# A nanobody against V-type ATP synthase subunit F

A lone serine sits on a helix of our target, at a site otherwise crowded with arginines and acidic side chains. The target is V-type ATP synthase subunit F from the Terrabacteria group, and the binder is a nanobody. All structures and outcomes here are computed predictions, so experiments might show something different.

Target sequence: MYRLGIITDSESATGFRLAGADVREAATPQEALEHLRSFVTLDYGLVAINEALLEGTGEERTRMLRDRDLPIIVPFPATQAVIESGEVYIARLVKEHIGFYVKLR

Starting nanobody: QVQLVESGGGLVQPGGRLRLSCAASGFISSIDVMQWYRQSPGTERELVAAIDIAGGRTDYGDSVKGRFTISRDNAKTTVYLEMNSLKPEDTATYYCSAVSPRGIYWGRGTQVTVSS

Modelled complex:
Amino acid sequence: MYRLGIITDSESATGFRLAGADVREAATPQEALEHLRSFVTLDYGLVAINEALLEGTGEERTRMLRDRDLPIIVPFPATQAVIESGEVYIARLVKEHIGFYVKLR
Amino acid sequence: QVQLVESGGGLVQPGGRLRLSCAASGFISSIDVMQWYRQSPGTERELVAAIDIAGGRTDYGDSVKGRFTISRDNAKTTVYLEMNSLKPEDTATYYCSAVSPRGIYWGRGTQVTVSS
């Protein structure tokens, strides 16, 4: 069973929480990196991250995930939650990205 | 709000051992990861060890694998870092951190110095 985590800004977080996702709020790329570290420790399989929160963290993310197969990091556009609901996005993410068995709780 | 209090730092000879403690208090029911970071002057902070509070899974930085052990005491809401085979390169300020969906919390740090 693979777990899905979401890292996004506070504005977008509510929609994902209403859809039942495990959401961590980050205001900066550094905060997002720290939440990503915790999802790695918690053995999550898939982490969707607002792409604005990935700025400047590529080297640290590479070091963090070296020698690991999981989690798979899926960036999403900064405006994604404005365009579609969190439930619709999560359903599409699962459909498009390999059919992971996803635990929303 | 979460408060973190570190203890157990000090001066130790190379090859020696220390045990650090971090006691968490306040709104701690939502904490899912606790961790140790360290930082020497002029360097970036690096992960030392992390533990999934509920599940017990652990992670370690490459430079400390096999020498350091993170553990927890659920009854006291305390995490420990057992440091063995200490080297001068382990000299740093060690920080406790707790992560929850609501935020990331940091302690004030405790100094570890490994010197002959």

Numbering runs sequentially along each chain, without an antibody scheme. Each trial mutates the parent sequence, meaning the best binder so far.

## The central helix and its flanks

Problem 1. Up, down or flat: how do R57Y in CDR2 and S100D in CDR3 together affect predicted binding?

Solution. Sharply down. In the parent sequence, binder R57 hydrogen-bonds to the backbone of target T41 and rests against target D43, while S100 only grazes target R24 and H35. The variant cannot be placed reliably, and neither mutation can be blamed alone.

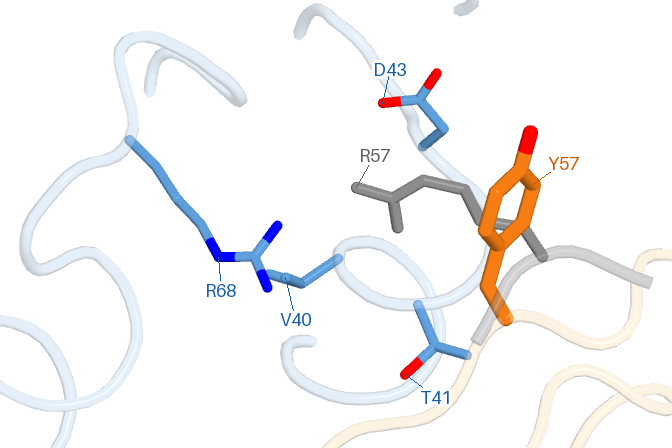
R57Y with target V40, T41, D43 and R68; close-ups show the old side chain in gray, the new in orange and target residues in blue. Each close-up shows one of several predicted models, with close polar atoms joined by dashes; some don't hold up in repeat predictions, and the text doesn't count them.

Problem 2. Does V99T in CDR3 make the modelled association less stable?

Solution. No, it is predicted to become more stable. Valine lies against target S38, the helix serine. Threonine keeps that contact and adds a hydrogen bond to it, so a hydroxyl on a similarly shaped side chain probably suits this polar spot. Binder Q35 and D59 also gain hydrogen bonds, to target S38 and T41 respectively. V99T is carried forward.

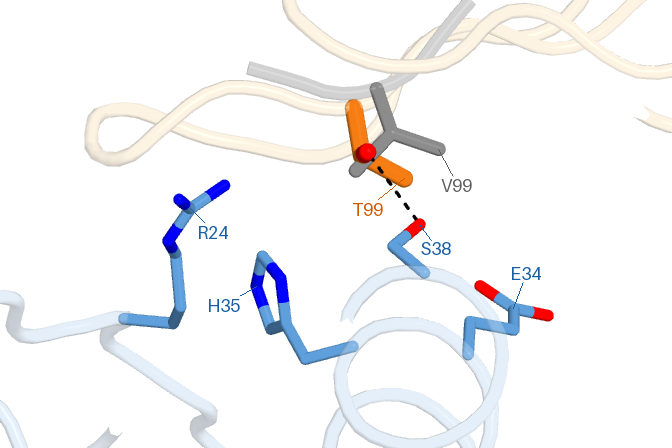
V99T with target R24, E34, H35 and S38.

Problem 3. Compare the CDR3 variant R102K with the parent sequence: which is predicted to bind more tightly?

Solution. Neither; they look equivalent. Arginine has no lasting contact, while lysine meets target R17, another positive charge. Binder P101 gains a backbone hydrogen bond with target E25, but D32 loses contact with target L42 and D59 its bond to target T41. These changes may cancel, and R102 stays.

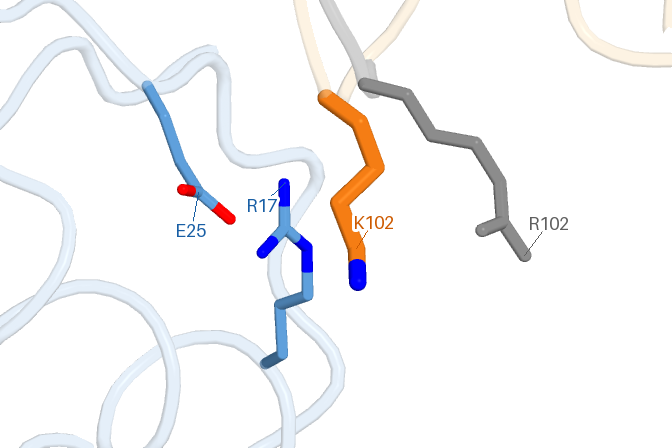
R102K with target R17 and E25.

Problem 4. Is D59Y in CDR2 bad news for predicted binding?

Solution. Yes, it is. Aspartate forms a salt bridge with target R68 and a hydrogen bond to target T41. The neutral tyrosine merely brushes these residues and target M64, and binder Q35 loses its bond to target S38. A compact acid seems the better partner here.

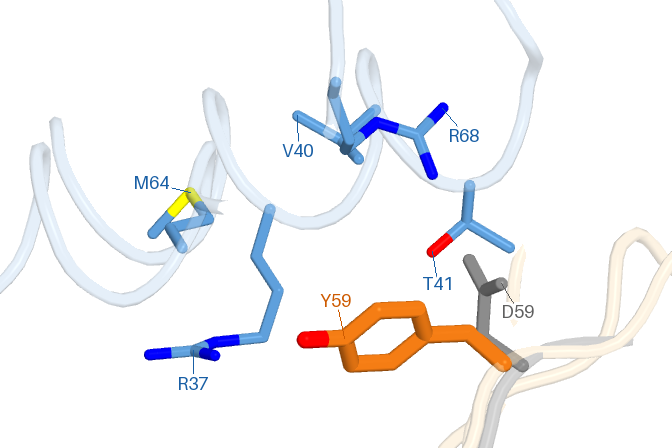
D59Y with target R37, V40, T41, M64 and R68.

## CDR3 between helix and strand

Problem 5. How would you characterise the impact of I104V on the modelled bound state?

Solution. It is stabilised. Valine, one carbon smaller, still sits against target E31, E34 and H35. Binder Y37 and T99 now press against target E34, and Y37 also hydrogen-bonds to it. The trim may let these neighbours settle closer to the helix. I104V joins V99T in the parent sequence.

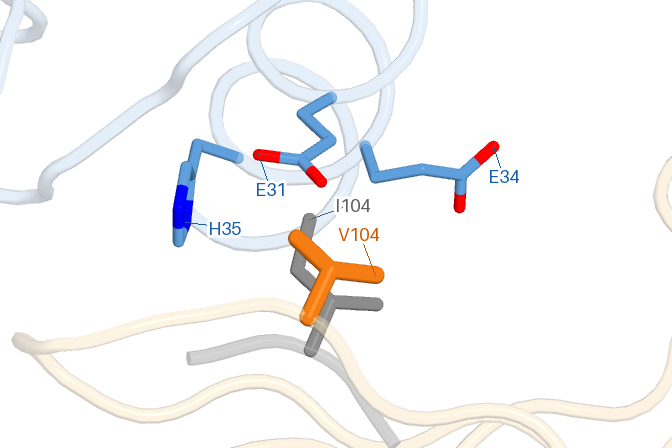
I104V with target E31, E34 and H35.

Problem 6. Would an R102K variant of this updated parent sequence outcompete it for the target?

Solution. Plausibly not; the predictions are evenly matched. Arginine only skims target E25, whereas lysine lies against it and forms a salt bridge. Lysine also approaches target R17, whose repulsion may offset that gain. The mutation is not kept.

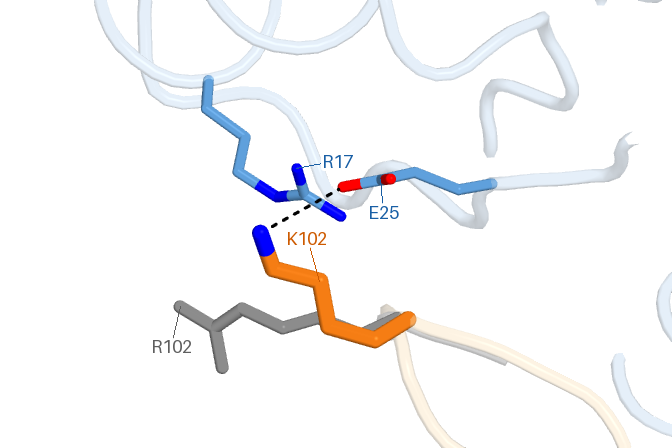
R102K with target R17 and E25.

Problem 7. Up, down or flat: where do P101D and G103L together send predicted binding?

Solution. Far down. The parent's P101 shares a backbone hydrogen bond with target E25, and G103 lightly touches target E25 and H35. The variant docks differently, with D101 grazing target L65 and L103 against target I73 and P75. Replacing both a rigid proline and a flexible glycine may reshape the loop, though their effects cannot be separated.

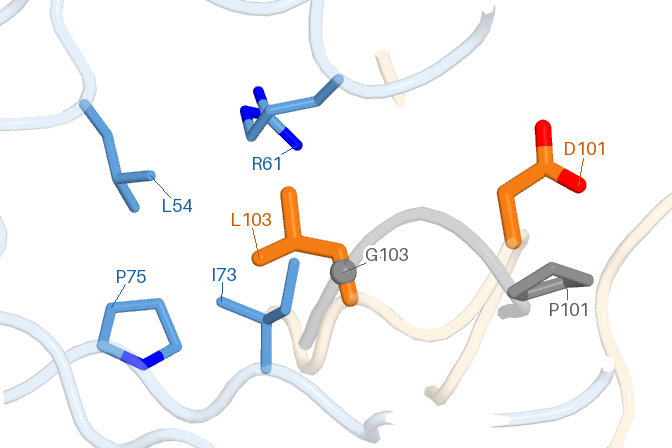
P101D and G103L with target L54, R61, I73 and P75, the old binder laid onto the new pose.

Problem 8. Does the reversion T99V make the modelled association less stable?

Solution. Yes, much less. Valine still touches target S38 but cannot hydrogen-bond to it through its side chain, and contact with target E34 disappears. Binder Q35 also loses its bond to the serine, while P101 gains contact with target R24. This supports the inference that the threonine hydroxyl matters.

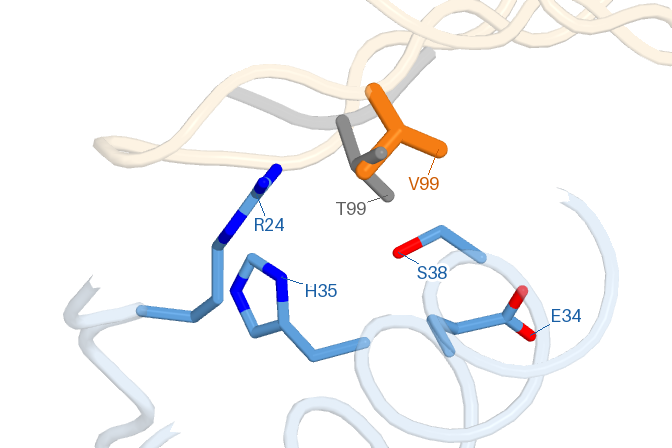
T99V with target R24, E34, H35 and S38.

Problem 9. Which is expected to bind more tightly, the V104K variant or the parent sequence?

Solution. The parent sequence, by a wide margin. Valine nestles against target E31, E34 and H35. Those glutamates might seem to invite lysine, yet the variant finds no dependable placement. The position probably needs compact nonpolar packing more than an opposite charge.

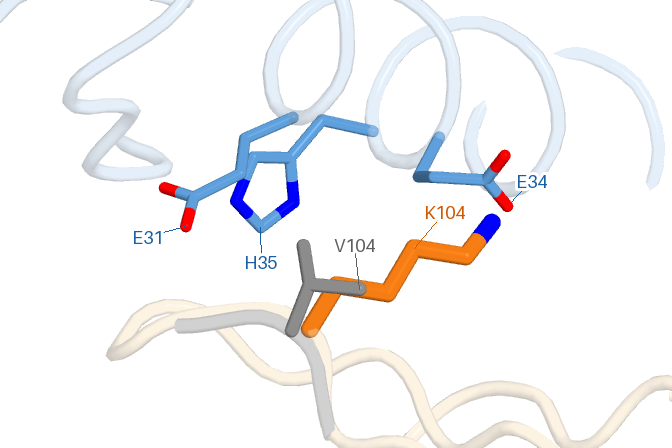
V104K with target E31, E34 and H35, the variant laid onto the earlier design's pose.

Problem 10. Are T99L and G103Q together bad news for predicted binding?

Solution. Yes, very bad. Binder T99 contacts target E34 and hydrogen-bonds to target S38, while G103 skirts target E25 and H35. Leucine removes the hydroxyl, and both mutations add bulk. Either could disturb the fit, but the variant's position is too uncertain to say.

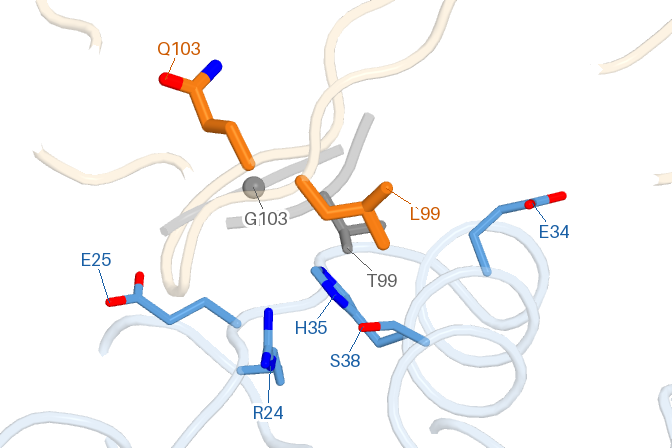
T99L and G103Q with target R24, E25, E34, H35 and S38.

Problem 11. What is the impact of P101Y on the computed bound state?

Solution. It is greatly destabilised. With proline, the binder backbone bonds to that of target E25; with tyrosine, no trustworthy complex emerges. Tyrosine has a backbone carbonyl too, so the likelier cause is its bulk or the loss of proline's restraint on the loop.

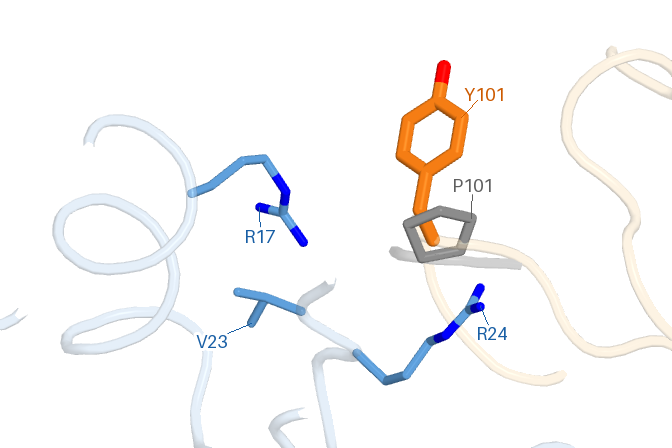
P101Y with target R17, V23 and R24, the variant laid onto the earlier design's pose.

## From the helix end across to the strand

Problem 12. Would the CDR2 variant R57E outcompete the parent sequence?

Solution. No, it is predicted to lose heavily. Arginine rests against target D43, in the loop just past the helix. Glutamate would put one negative charge beside another. Repulsion is a reasonable inference, although the variant yields no reliable arrangement to inspect.

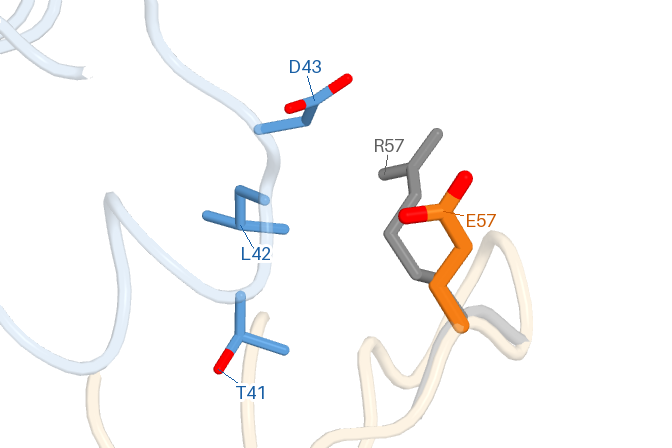
R57E with target T41, L42 and D43.

Problem 13. Up, down or flat: how does P101L in CDR3 affect predicted binding?

Solution. Steeply down. Proline's backbone pairing with target E25 gives way to an uncertain placement. Since aliphatic leucine fails as aromatic tyrosine does, hydrophobic character seems no substitute for proline's small, constraining ring.

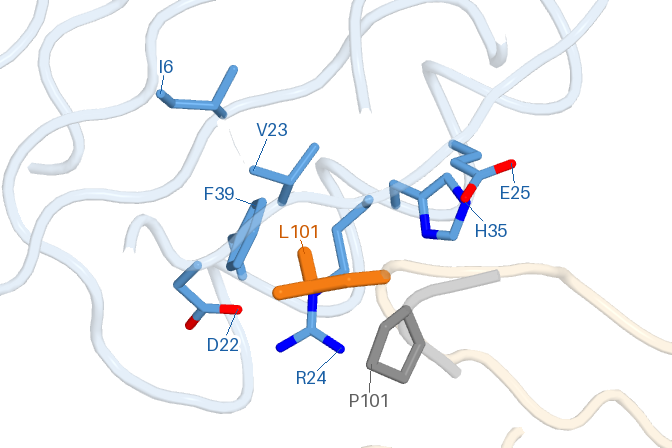
P101L with target I6, D22, V23, R24, E25, H35 and F39, the variant laid onto the earlier design's pose.

Problem 14. Does T99S make the modelled association less stable?

Solution. Yes, it does. Serine keeps the hydrogen bond to target S38 and adds one to target R24, but gives up threonine's packing against target E34 and S38. Read alongside valine, this suggests that position 99 needs both the hydroxyl and the methyl group.

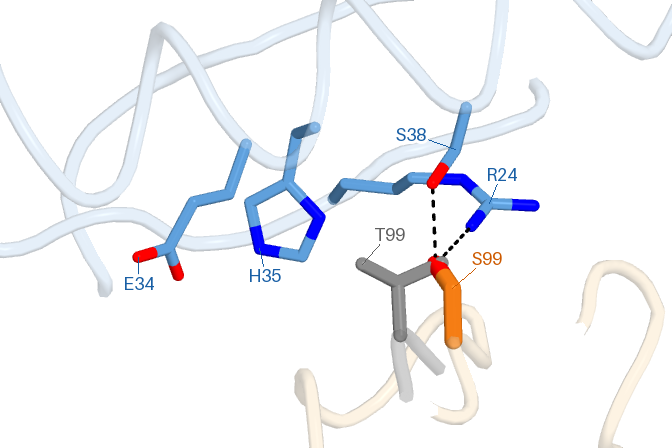
T99S with target R24, E34, H35 and S38.

Problem 15. Compare the parent sequence with a variant carrying D32E in CDR1 and R102N in CDR3: which is predicted to bind more tightly?

Solution. The parent sequence, by far. Binder E32 preserves the salt bridge with target R24 and reaches target L42, while N102 loses a faint contact with target E25. Binder P101 gains contact with target R24, but Y37 and T99 lose packing against target E34, and T99 also against target S38. That looser helix fit may explain the drop, though neither mutation is isolated.

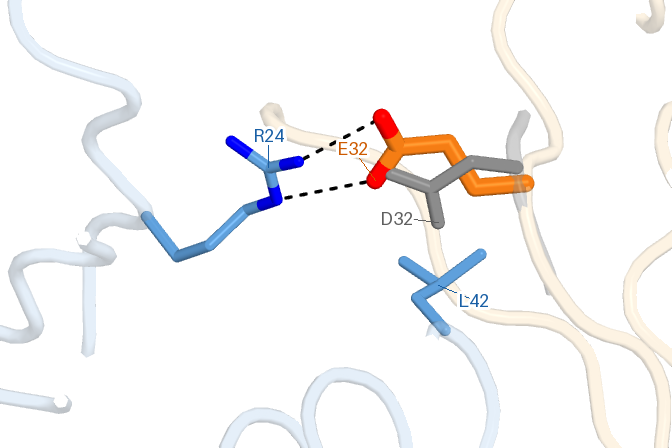
D32E with target R24 and L42.

Problem 16. Is the pair P101M and R102S bad news for predicted binding?

Solution. Yes, severely so. Both original residues meet target E25, proline through a backbone bond and arginine only marginally. The variant has no well-defined docking. This fits the other proline replacements, although R102S may contribute.

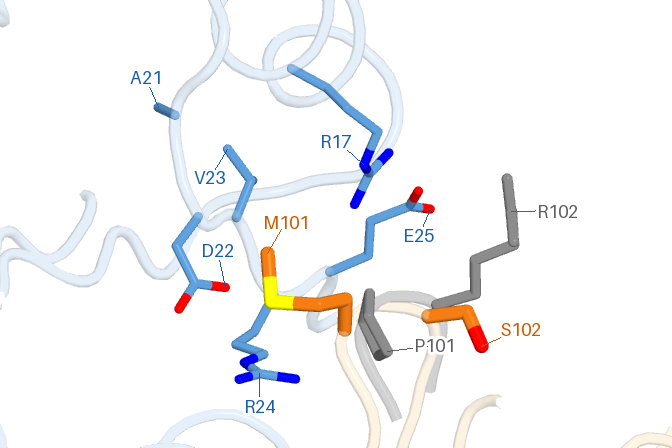
P101M and R102S with target R17, A21, D22, V23, R24 and E25, the variant laid onto the earlier design's pose.

## The rim of the interface

Problem 17. How would you characterise the joint impact of S100E and R102K in CDR3 on the modelled bound state?

Solution. It is stabilised. Glutamate, like serine, only grazes target R24 and H35, while lysine makes fuller contact with target E25 than arginine does. Binder Q35 and D59 lose their hydrogen bonds to target S38 and T41, so the contacts do not readily explain the gain. R102K alone is neutral on this parent sequence, which points to S100E, by itself or in partnership with lysine. Both are carried forward.

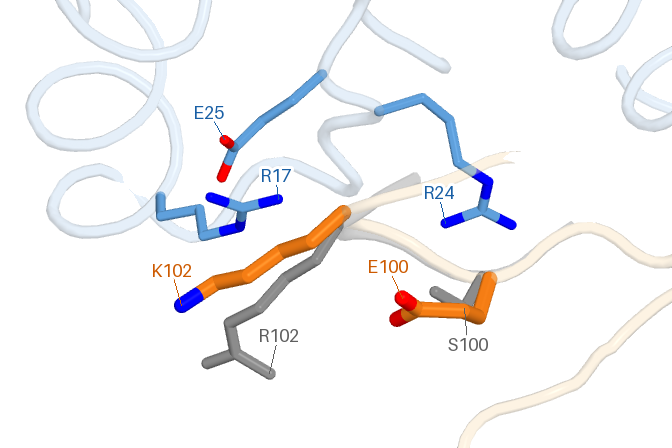
S100E and R102K with target R17, R24 and E25.

Problem 18. Would a variant with I51G and A54R in CDR2 outcompete the parent sequence?

Solution. Plausibly not; they are predicted to be about level. Binder position 51 hardly reaches target T41 with either residue, and position 54 has no lasting partner. Binder Q35 regains its bond to target S38, while R57 loses both its bond to the target T41 backbone and its closeness to the like-charged target R68. Neither mutation is kept.

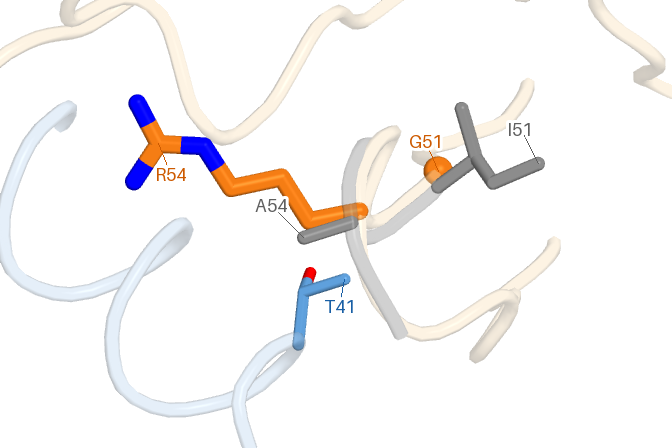
I51G and A54R with target T41.

Problem 19. Up, down or flat: how do I28T in CDR1 and I51G in CDR2 affect predicted binding?

Solution. Flat. Binder position 28 makes no persistent contact before or after, and position 51 still just brushes target T41. Binder R57 loses its bonds to target T41 and D43, but gains contact with target L42 and moves clear of target R68, perhaps an even trade. The parent sequence stays.

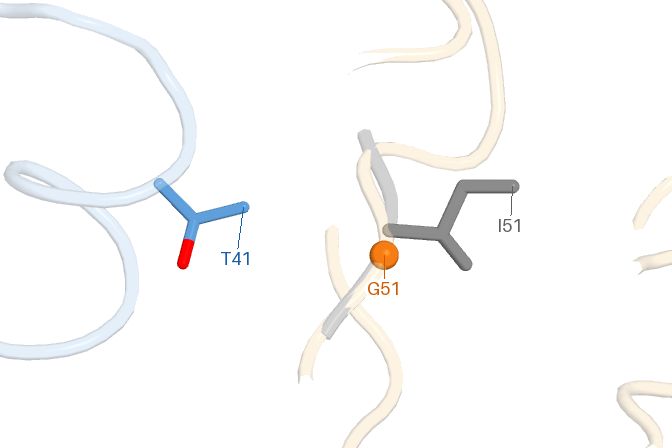
I51G with target T41.

## The whole interface

The best design carries V99T, S100E, R102K and I104V. It is predicted to bind far better than the starting nanobody, and its interface is modelled with confidence.

Final sequence: QVQLVESGGGLVQPGGRLRLSCAASGFISSIDVMQWYRQSPGTERELVAAIDIAGGRTDYGDSVKGRFTISRDNAKTTVYLEMNSLKPEDTATYYCSATEPKGVYWGRGTQVTVSS

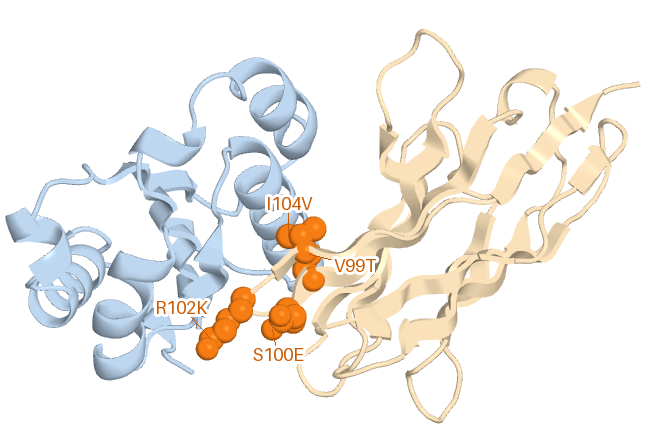
The final complex, with the target in pale blue, the binder in pale orange and side chains that differ from the start as orange spheres.

The predictions favor a compact fit along the target helix. Binder position 99 does best with threonine, which offers target S38 both packing and a hydrogen bond. Position 104 does best with a small nonpolar valine against target E31, E34 and H35. Binder V33, Y37, L47 and W106 also line this helix, although their alternatives are untested.

At the strand, the predictions favor proline at binder position 101, its backbone bonded to target E25, with E100 and K102 as a pair on either side. Around the edges, the best design matches opposite charges: binder D32 with target R24, binder R57 with target D43, and binder D59 with target R68.

They argue against replacing P101, removing either the hydroxyl or the methyl at 99, placing lysine at 104, reversing the charge at 57, or trading the acid at 59 for an aromatic ring. The mutations tried at binder positions 28, 51 and 54, which scarcely meet the target, bring no predicted gain.